The target was the signal transduction protein TRAP from Mammaliicoccus: MIIVNAKFEVQDDFIYEYEELVKDLVRDSKQESGNVAYSHFKSTEDENVYLMYEIWEDEQAIASHNNSEHFKYFSSQVKEILNGPLDIKVSQTV

The starting design was a 93-residue minibinder: MNEEQRQELAAIKAFYEEIRSAPVISDRKLIELLAAIGRLIKKLEAEVAGDPAKAELRRQAFEEIAKMRATDDPHARLRYAEAAIRLLEQIAQ

Backbone model:
């Protein structure tokens, strides 16, 4: 199994828009056949920082997710409301 | 308002008309419109700083999009978006 931790820093003025946009991403990603977990967290320390905690069966499941319409849509919409590039860490389970 | 910002406003107006004219108002597209209006309003901060009348118009545009965030009614959201766009057009004059 593969663990993905994606950290999002959102521009303060767009927190509402981000939280609305991410709802569809979470809902649709959980329905993908290769998805084990897809959970969205808000930092208690920084109101504009979020983590997406993802578990995928294999690399093919991640590739399918990255090519999905819901991921492409989300990525296109948040591009200009984030404070910089995504911080993504990928780990494998033993 | 510079040429890039005027083009951005024109694109916002075209997108507003696309949403308004559709058979069913898309909530997803309304969030896109909200974000696009917000980005333009934010970019105008430095430009209007020396013009109190335009600074007040910008503040009012922020209030209109705050109303968009405060309601789930898609028709009300369109009215607030239109109001924000009209305020931005006055800044562009």
């Amino acid at each position: 199994m593969i663990i993905v931790n994606a950290k999002f820093e959102v521009q303060d003025d767009f927190i509402y828009e981000y939280e609305e946009l991410v709802k569809d991403l979470v809902r649709d990603s959980k329905q993908e056949s290769g998805n084990v977990a897809y959970s969205h967290f808000k930092s208690t320390e920084d109101e504009n920082v979020y983590l997406m905690y993802e578990i995928w069966e294999d690399e093919q499941a991640i590739a399918s997710h990255n090519n999905s319409e819901h991921f492409k849509y989300f990525s296109s919409q948040v591009k200009e409301i984030l404070n910089g590039p995504l911080d993504i860490k990928v780990s494998q389970t033993v | 308002m510079n040429e890039e910002q005027r083009q951005e406003l024109a694109a916002i107006k075209a997108f507003y008309e696309e949403i308004r004219s559709a058979p069913v108002i898309s909530d997803r597209k309304l969030i896109e419109l909200l974000a696009a209006i917000g980005r333009l309003i934010k970019k105008l901060e430095a430009e209007v700083a020396g013009d109190p009348a335009k600074a007040e118009l910008r503040r009012q545009a922020f209030e209109e999009i705050a109303k968009m965030r405060a309601t789930d009614d898609p028709h009300a959201r369109l009215r607030y978006a239109e109001a924000a766009i009209r305020l931005l057009e006055q800044i562009a004059q």

The site on TRAP combined nonpolar and aromatic side chains (Phe14, Tyr16, Leu21, Tyr73, Ile81) with acidic ones (Asp13, Glu17, Glu20, Asp24, Glu80). The binder met it mainly through helix 2, with support from helices 3 and 4. All structures and effects on binding were computed, and none was tested experimentally. Each trial mutated the best design so far, called the reference.

## Trial 1: I31R

Ile31, on binder helix 2, lay against the target's Glu20 and Leu21. After I31R, the binder was predicted to hold TRAP far more loosely than the reference did. No reliable pose emerged. Despite the nearby acids, a long, charged side chain probably fitted poorly against Leu21.

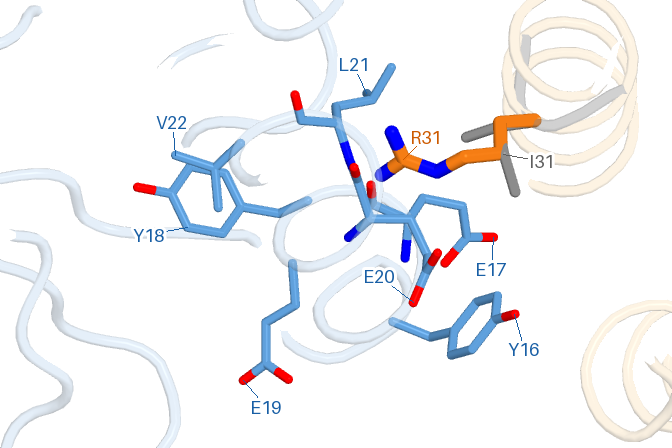
I31R in the reference pose near target Glu20 and Leu21, with the old side chain gray, the new one orange and target residues blue. Here and below, any dashes link polar atoms that lie close in one sampled model; only those that persist from model to model count as bonds in the text.

## Trial 2: I31L and L34F

The binder's Ile31 touched Glu20 and Leu21, while its helix neighbor Leu34 touched Tyr16 and Glu17. The double mutant greatly underperformed the reference in predicted binding. Its placement was uncertain. Both positions stayed nonpolar, suggesting a problem of shape, though neither mutation was tested alone.

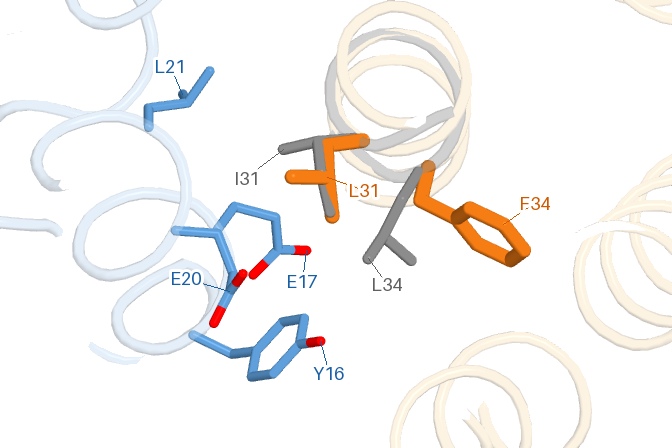
I31L and L34F in the reference pose, with target Tyr16, Glu17, Glu20 and Leu21.

## Trial 3: R28H

Arg28, on binder helix 2, rested against the target's Tyr73. Modeled binding under R28H was impaired. No dependable contacts could be assigned, but histidine may have lacked the reach and steady positive charge suited to a surface near Asp24.

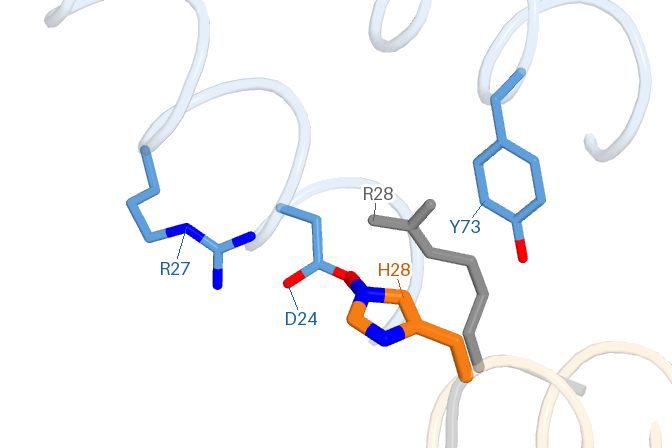
R28H with target Asp24, Arg27 and Tyr73.

## Trial 4: R28L and E32N

The binder's Arg28 and Glu32 both touched target Tyr73, and Glu32 also hydrogen-bonded to it and contacted Gln77. This variant was expected to bind far less tightly than the reference. It had no well-defined pose. Shortening both side chains may have left Tyr73 poorly covered.

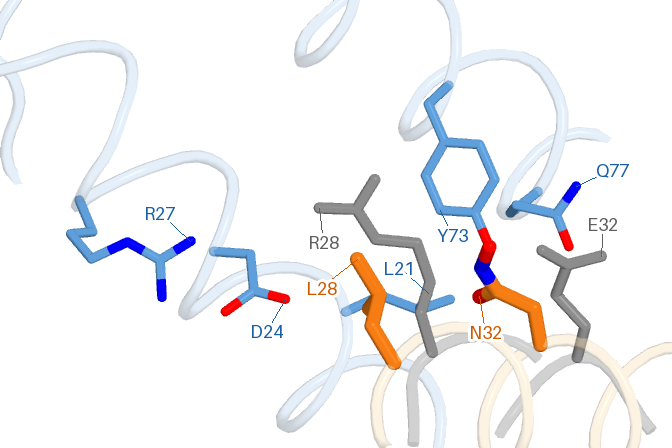
R28L and E32N with target Asp24, Tyr73 and Gln77.

## Trial 5: R28K and R69K

The binder's Arg28 touched Tyr73. Its Arg69, on helix 3, hydrogen-bonded to the Asp13 backbone, leaned on Tyr16 and formed a salt bridge with Glu17. In silico, the double lysine variant's affinity was on par with the reference, which was retained. Lys69 reproduced the arginine's interactions, while Lys28 stayed on Tyr73 and paired with Asp24. A flexible cation apparently sufficed at both positions.

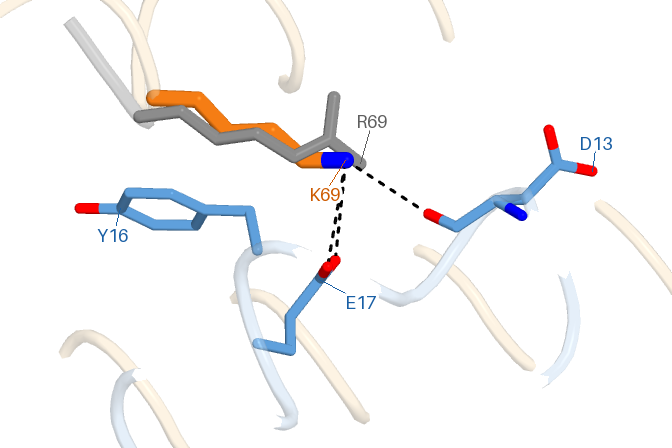
R69K with target Asp13, Tyr16 and Glu17.

## Trial 6: I31F

An aromatic ring replaced the binder's Ile31, which contacted Glu20 and Leu21. Introduced into the reference, I31F produced a large loss in predicted binding. The binder could not be placed reliably, perhaps because the ring was too bulky to sit against the target helix.

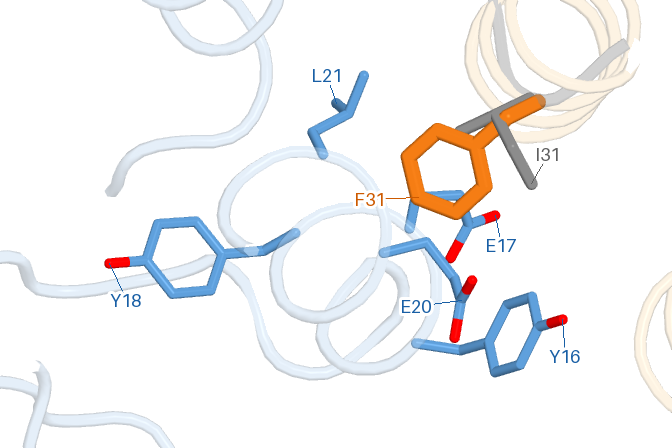
I31F in the reference pose, with target Tyr16, Glu20 and Leu21.

## Trial 7: G38F and R39H

On binder helix 2, Gly38 grazed target Phe14, while Arg39 lay against Phe14 and Glu80 and formed a salt bridge with the latter. After both mutations, the binder was predicted to hold TRAP far more loosely. No clear pose remained. Crowding at position 38 or loss of the salt bridge could have been responsible.

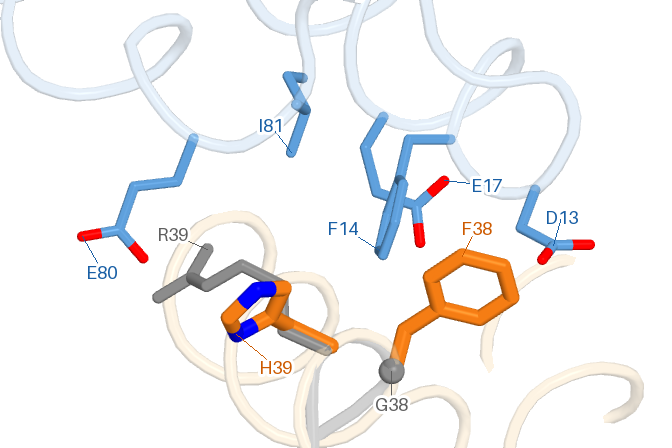
G38F and R39H in the reference pose, with target Phe14, Glu80 and Ile81.

## Trial 8: L34A and K42Q

The binder's Leu34 covered Tyr16 and Glu17, and its Lys42, farther along helix 2, hydrogen-bonded to Gln11. The mutant fell far short of the reference in computed binding. Its contacts were unresolved. Alanine probably left a packing gap, although the lysine's replacement may also have mattered.

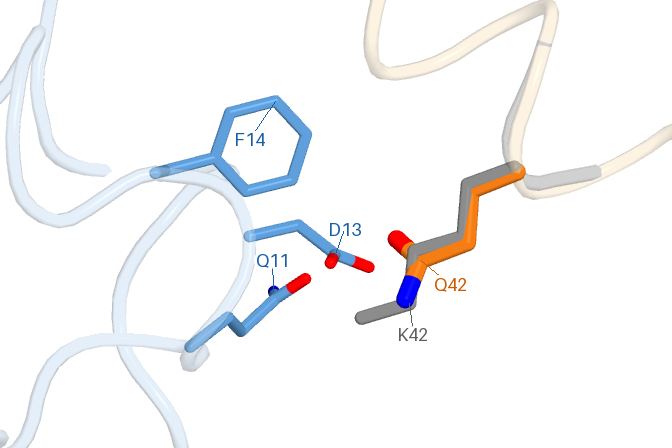
K42Q in the reference pose, with target Gln11, Asp13 and Phe14.

## Trial 9: E32M and R39K

The binder's Glu32 engaged Tyr73 and Gln77, and its Arg39 engaged Phe14 and Glu80. Predicted binding under these mutations was preserved, and the reference stood. Met32 kept only Gln77. Lys39 touched Phe14, Glu80 and Ile81 without a salt bridge, and binder Arg69 lost its hydrogen bond to Asp13. New nonpolar contact may have offset the polar losses.

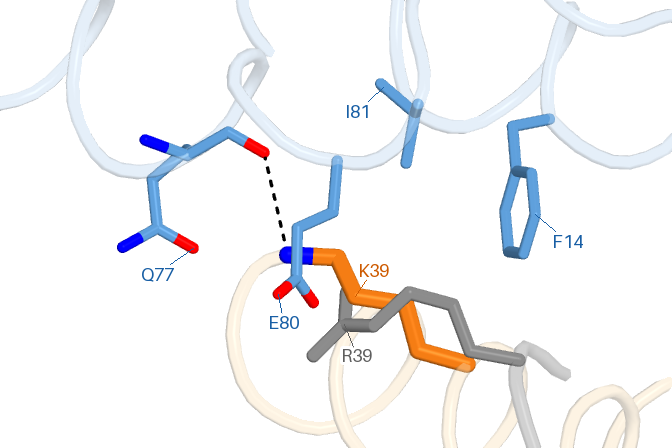
R39K with target Phe14, Gln77, Glu80 and Ile81.

## Trial 10: R39E and R69E

The binder's Arg39 and Arg69 formed salt bridges with Glu80 and Glu17, respectively. With both charges reversed, the variant was expected to bind much less tightly than the reference. No trustworthy complex resulted, consistent with repulsion between the new carboxylates and the acidic site.

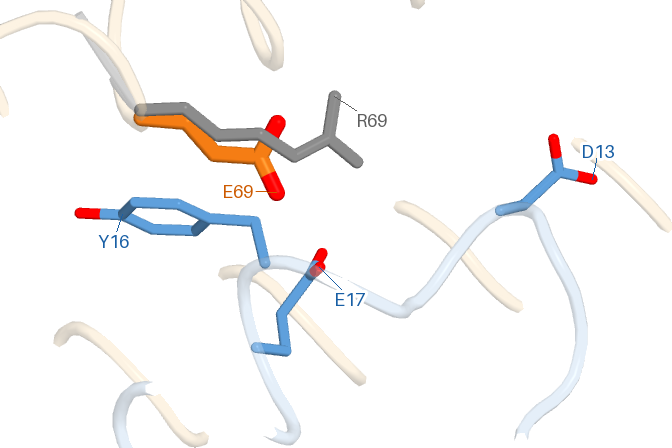
R69E in the reference pose, with target Asp13, Tyr16 and Glu17.

## Trial 11: R69Y

Tyrosine replaced the binder's Arg69, the partner of Asp13, Tyr16 and Glu17. In silico, affinity declined sharply relative to the reference. The pose was uncertain. Since lysine had been tolerated here, the missing positive charge was a likely cause.

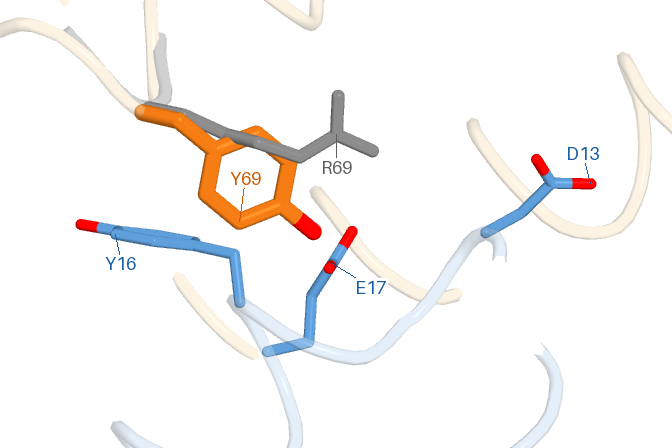
R69Y in the reference pose, with target Asp13, Tyr16 and Glu17.

## Trial 12: R39Y

The binder's Arg39 spanned target Phe14 and Glu80. Introduced into the reference, R39Y produced a large loss in modeled binding. No convincing arrangement was found. The rigid ring may have failed to fit where a flexible chain could.

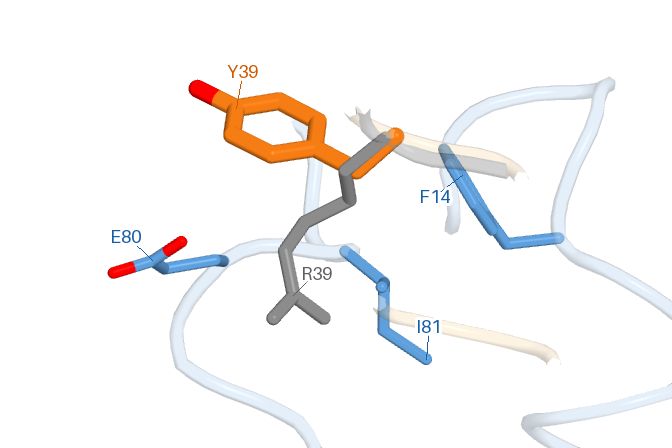
R39Y in the reference pose, with target Phe14, Glu80 and Ile81.

## Trial 13: R39K and F62K

The binder's Arg39 contacted Phe14 and Glu80, whereas its Phe62, on helix 3, had no consistent partner on TRAP. After both mutations, the binder was predicted to hold on more tightly, and it became the reference. Lys39 touched Phe14, Glu80 and Ile81 and hydrogen-bonded to the Gln77 backbone. Lys62 made no lasting contact, though its charge may have complemented the acidic site. The two contributions could not be separated.

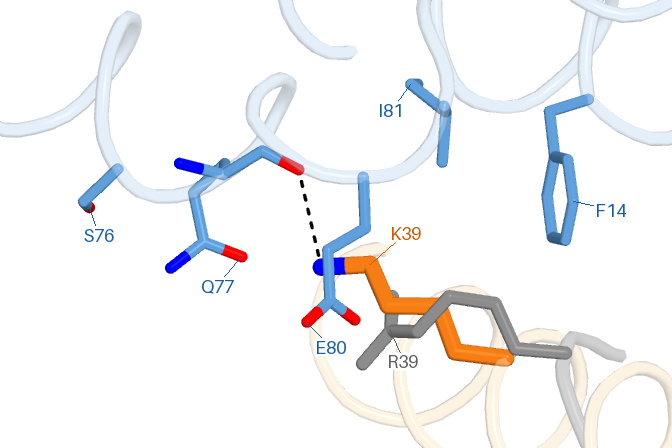
R39K with target Phe14, Gln77, Glu80 and Ile81.

## Trial 14: E4P

Glu4, on binder helix 1, lay away from the target. E4P matched the reference in predicted binding and was not carried forward. Pro4 also made no contact, and was probably tolerated because proline disturbs little near the start of a helix.

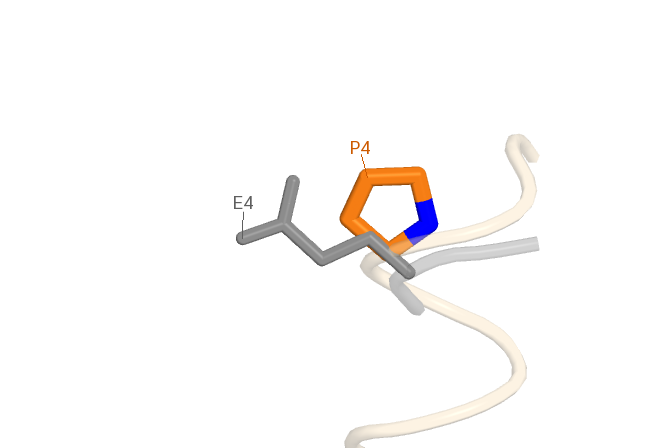
E4P, with no target residue close enough to draw.

## Trial 15: E32I and R77P

The binder's Glu32 hydrogen-bonded to Tyr73 and touched Gln77, and its Arg77, on helix 4, hydrogen-bonded to Tyr16. Computed binding under these mutations was impaired. Ile32 still touched Tyr73 and Gln77, but both hydrogen bonds disappeared and Pro77 had no regular partner. Those losses, or distortion of helix 4 by proline, could explain the decline.

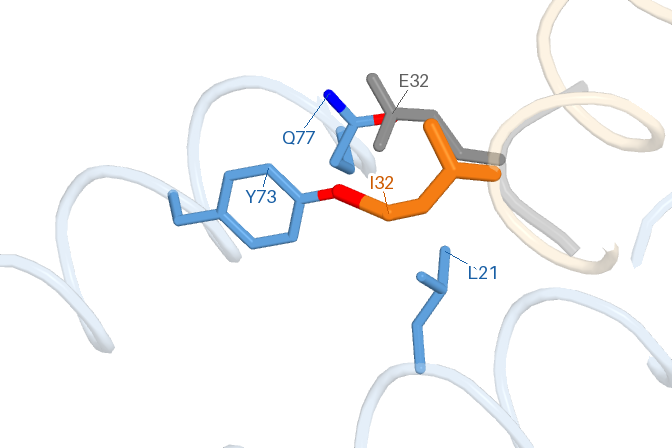
E32I with target Leu21, Tyr73 and Gln77.

## Trial 16: I31L and K39L

In the reference, binder Ile31 touched Tyr16, Glu20 and Leu21, and binder Lys39 contacted Phe14, Glu80, Ile81 and the Gln77 backbone. The double leucine variant was expected to bind more tightly and became the reference.

Leu31 added contact with Glu17, and Leu39 kept the lysine's packing without its hydrogen bond. Elsewhere, binder Ala35 eased away from Glu17, and binder Lys43 lost a salt bridge with Glu80. Better nonpolar fit may have outweighed these losses. The result also cast suspicion on L34F in trial 2, although the background differed.

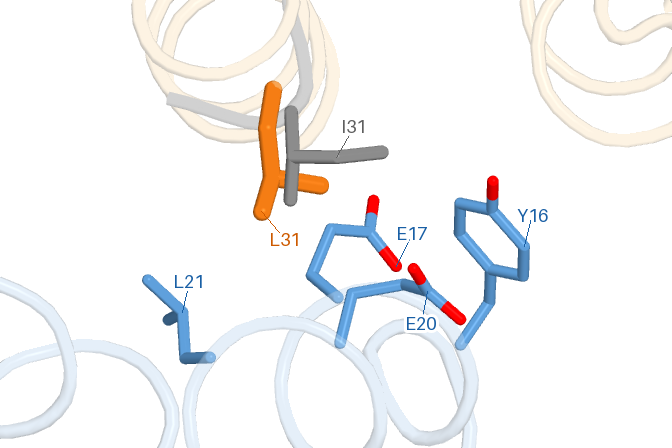
I31L with target Tyr16, Glu17, Glu20 and Leu21.

## Trial 17: A35T

Ala35, midway along binder helix 2, only brushed target Phe14 and Glu17. In silico, the A35T variant's affinity improved greatly over the reference, and the mutation was kept. Thr35 lightly touched the same residues and Ile81. It may have filled a small gap, but these contacts did not explain the size of the gain.

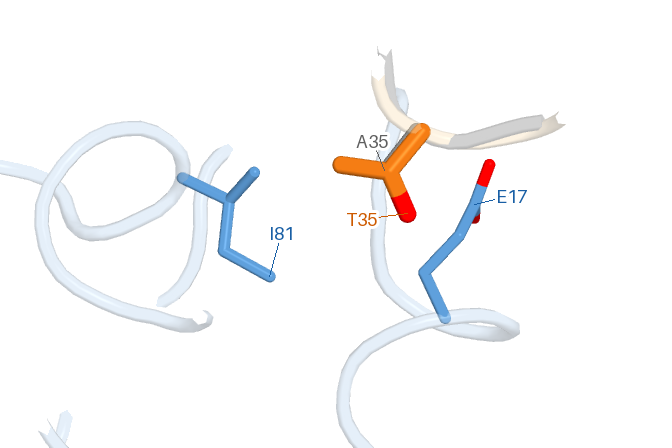
A35T with target Glu17 and Ile81.

## The resulting interface

The best design carried I31L, A35T, R39L and F62K, and far surpassed the start in predicted binding: MNEEQRQELAAIKAFYEEIRSAPVISDRKLLELLTAIGLLIKKLEAEVAGDPAKAELRRQAKEEIAKMRATDDPHARLRYAEAAIRLLEQIAQ

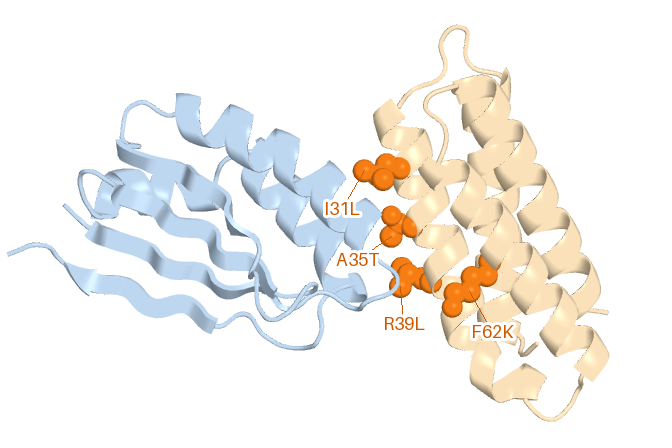
The final complex, with the target pale blue, the binder pale orange and side chains that differ from the start as orange spheres.

In this confidently modeled complex, binder helix 2 carried most of the interface. The predictions favored medium-sized aliphatic side chains there: Leu31 against Glu17, Glu20 and Leu21, Leu34 against Tyr16 and Glu17, and Leu39 against Phe14 and Glu80. Between them, threonine at position 35 gave the only gain traceable to a single mutation.

Around this core, the predictions favored positive charges facing the target's acids. The binder's Arg28 paired with Asp24, Arg69 with Glu17 and, in the final complex, Lys62 with Asp13. Lysine also served at positions 28 and 69. The binder's Glu32 and Arg77 supplied hydrogen bonds to Tyr73 and Tyr16, respectively.

Single mutations argued against arginine or phenylalanine at binder position 31, tyrosine at 39 or 69, and histidine at 28. Paired mutations warned, less specifically, against acids at 39 and 69, resizing Leu34, bulk at 38 and proline at 77.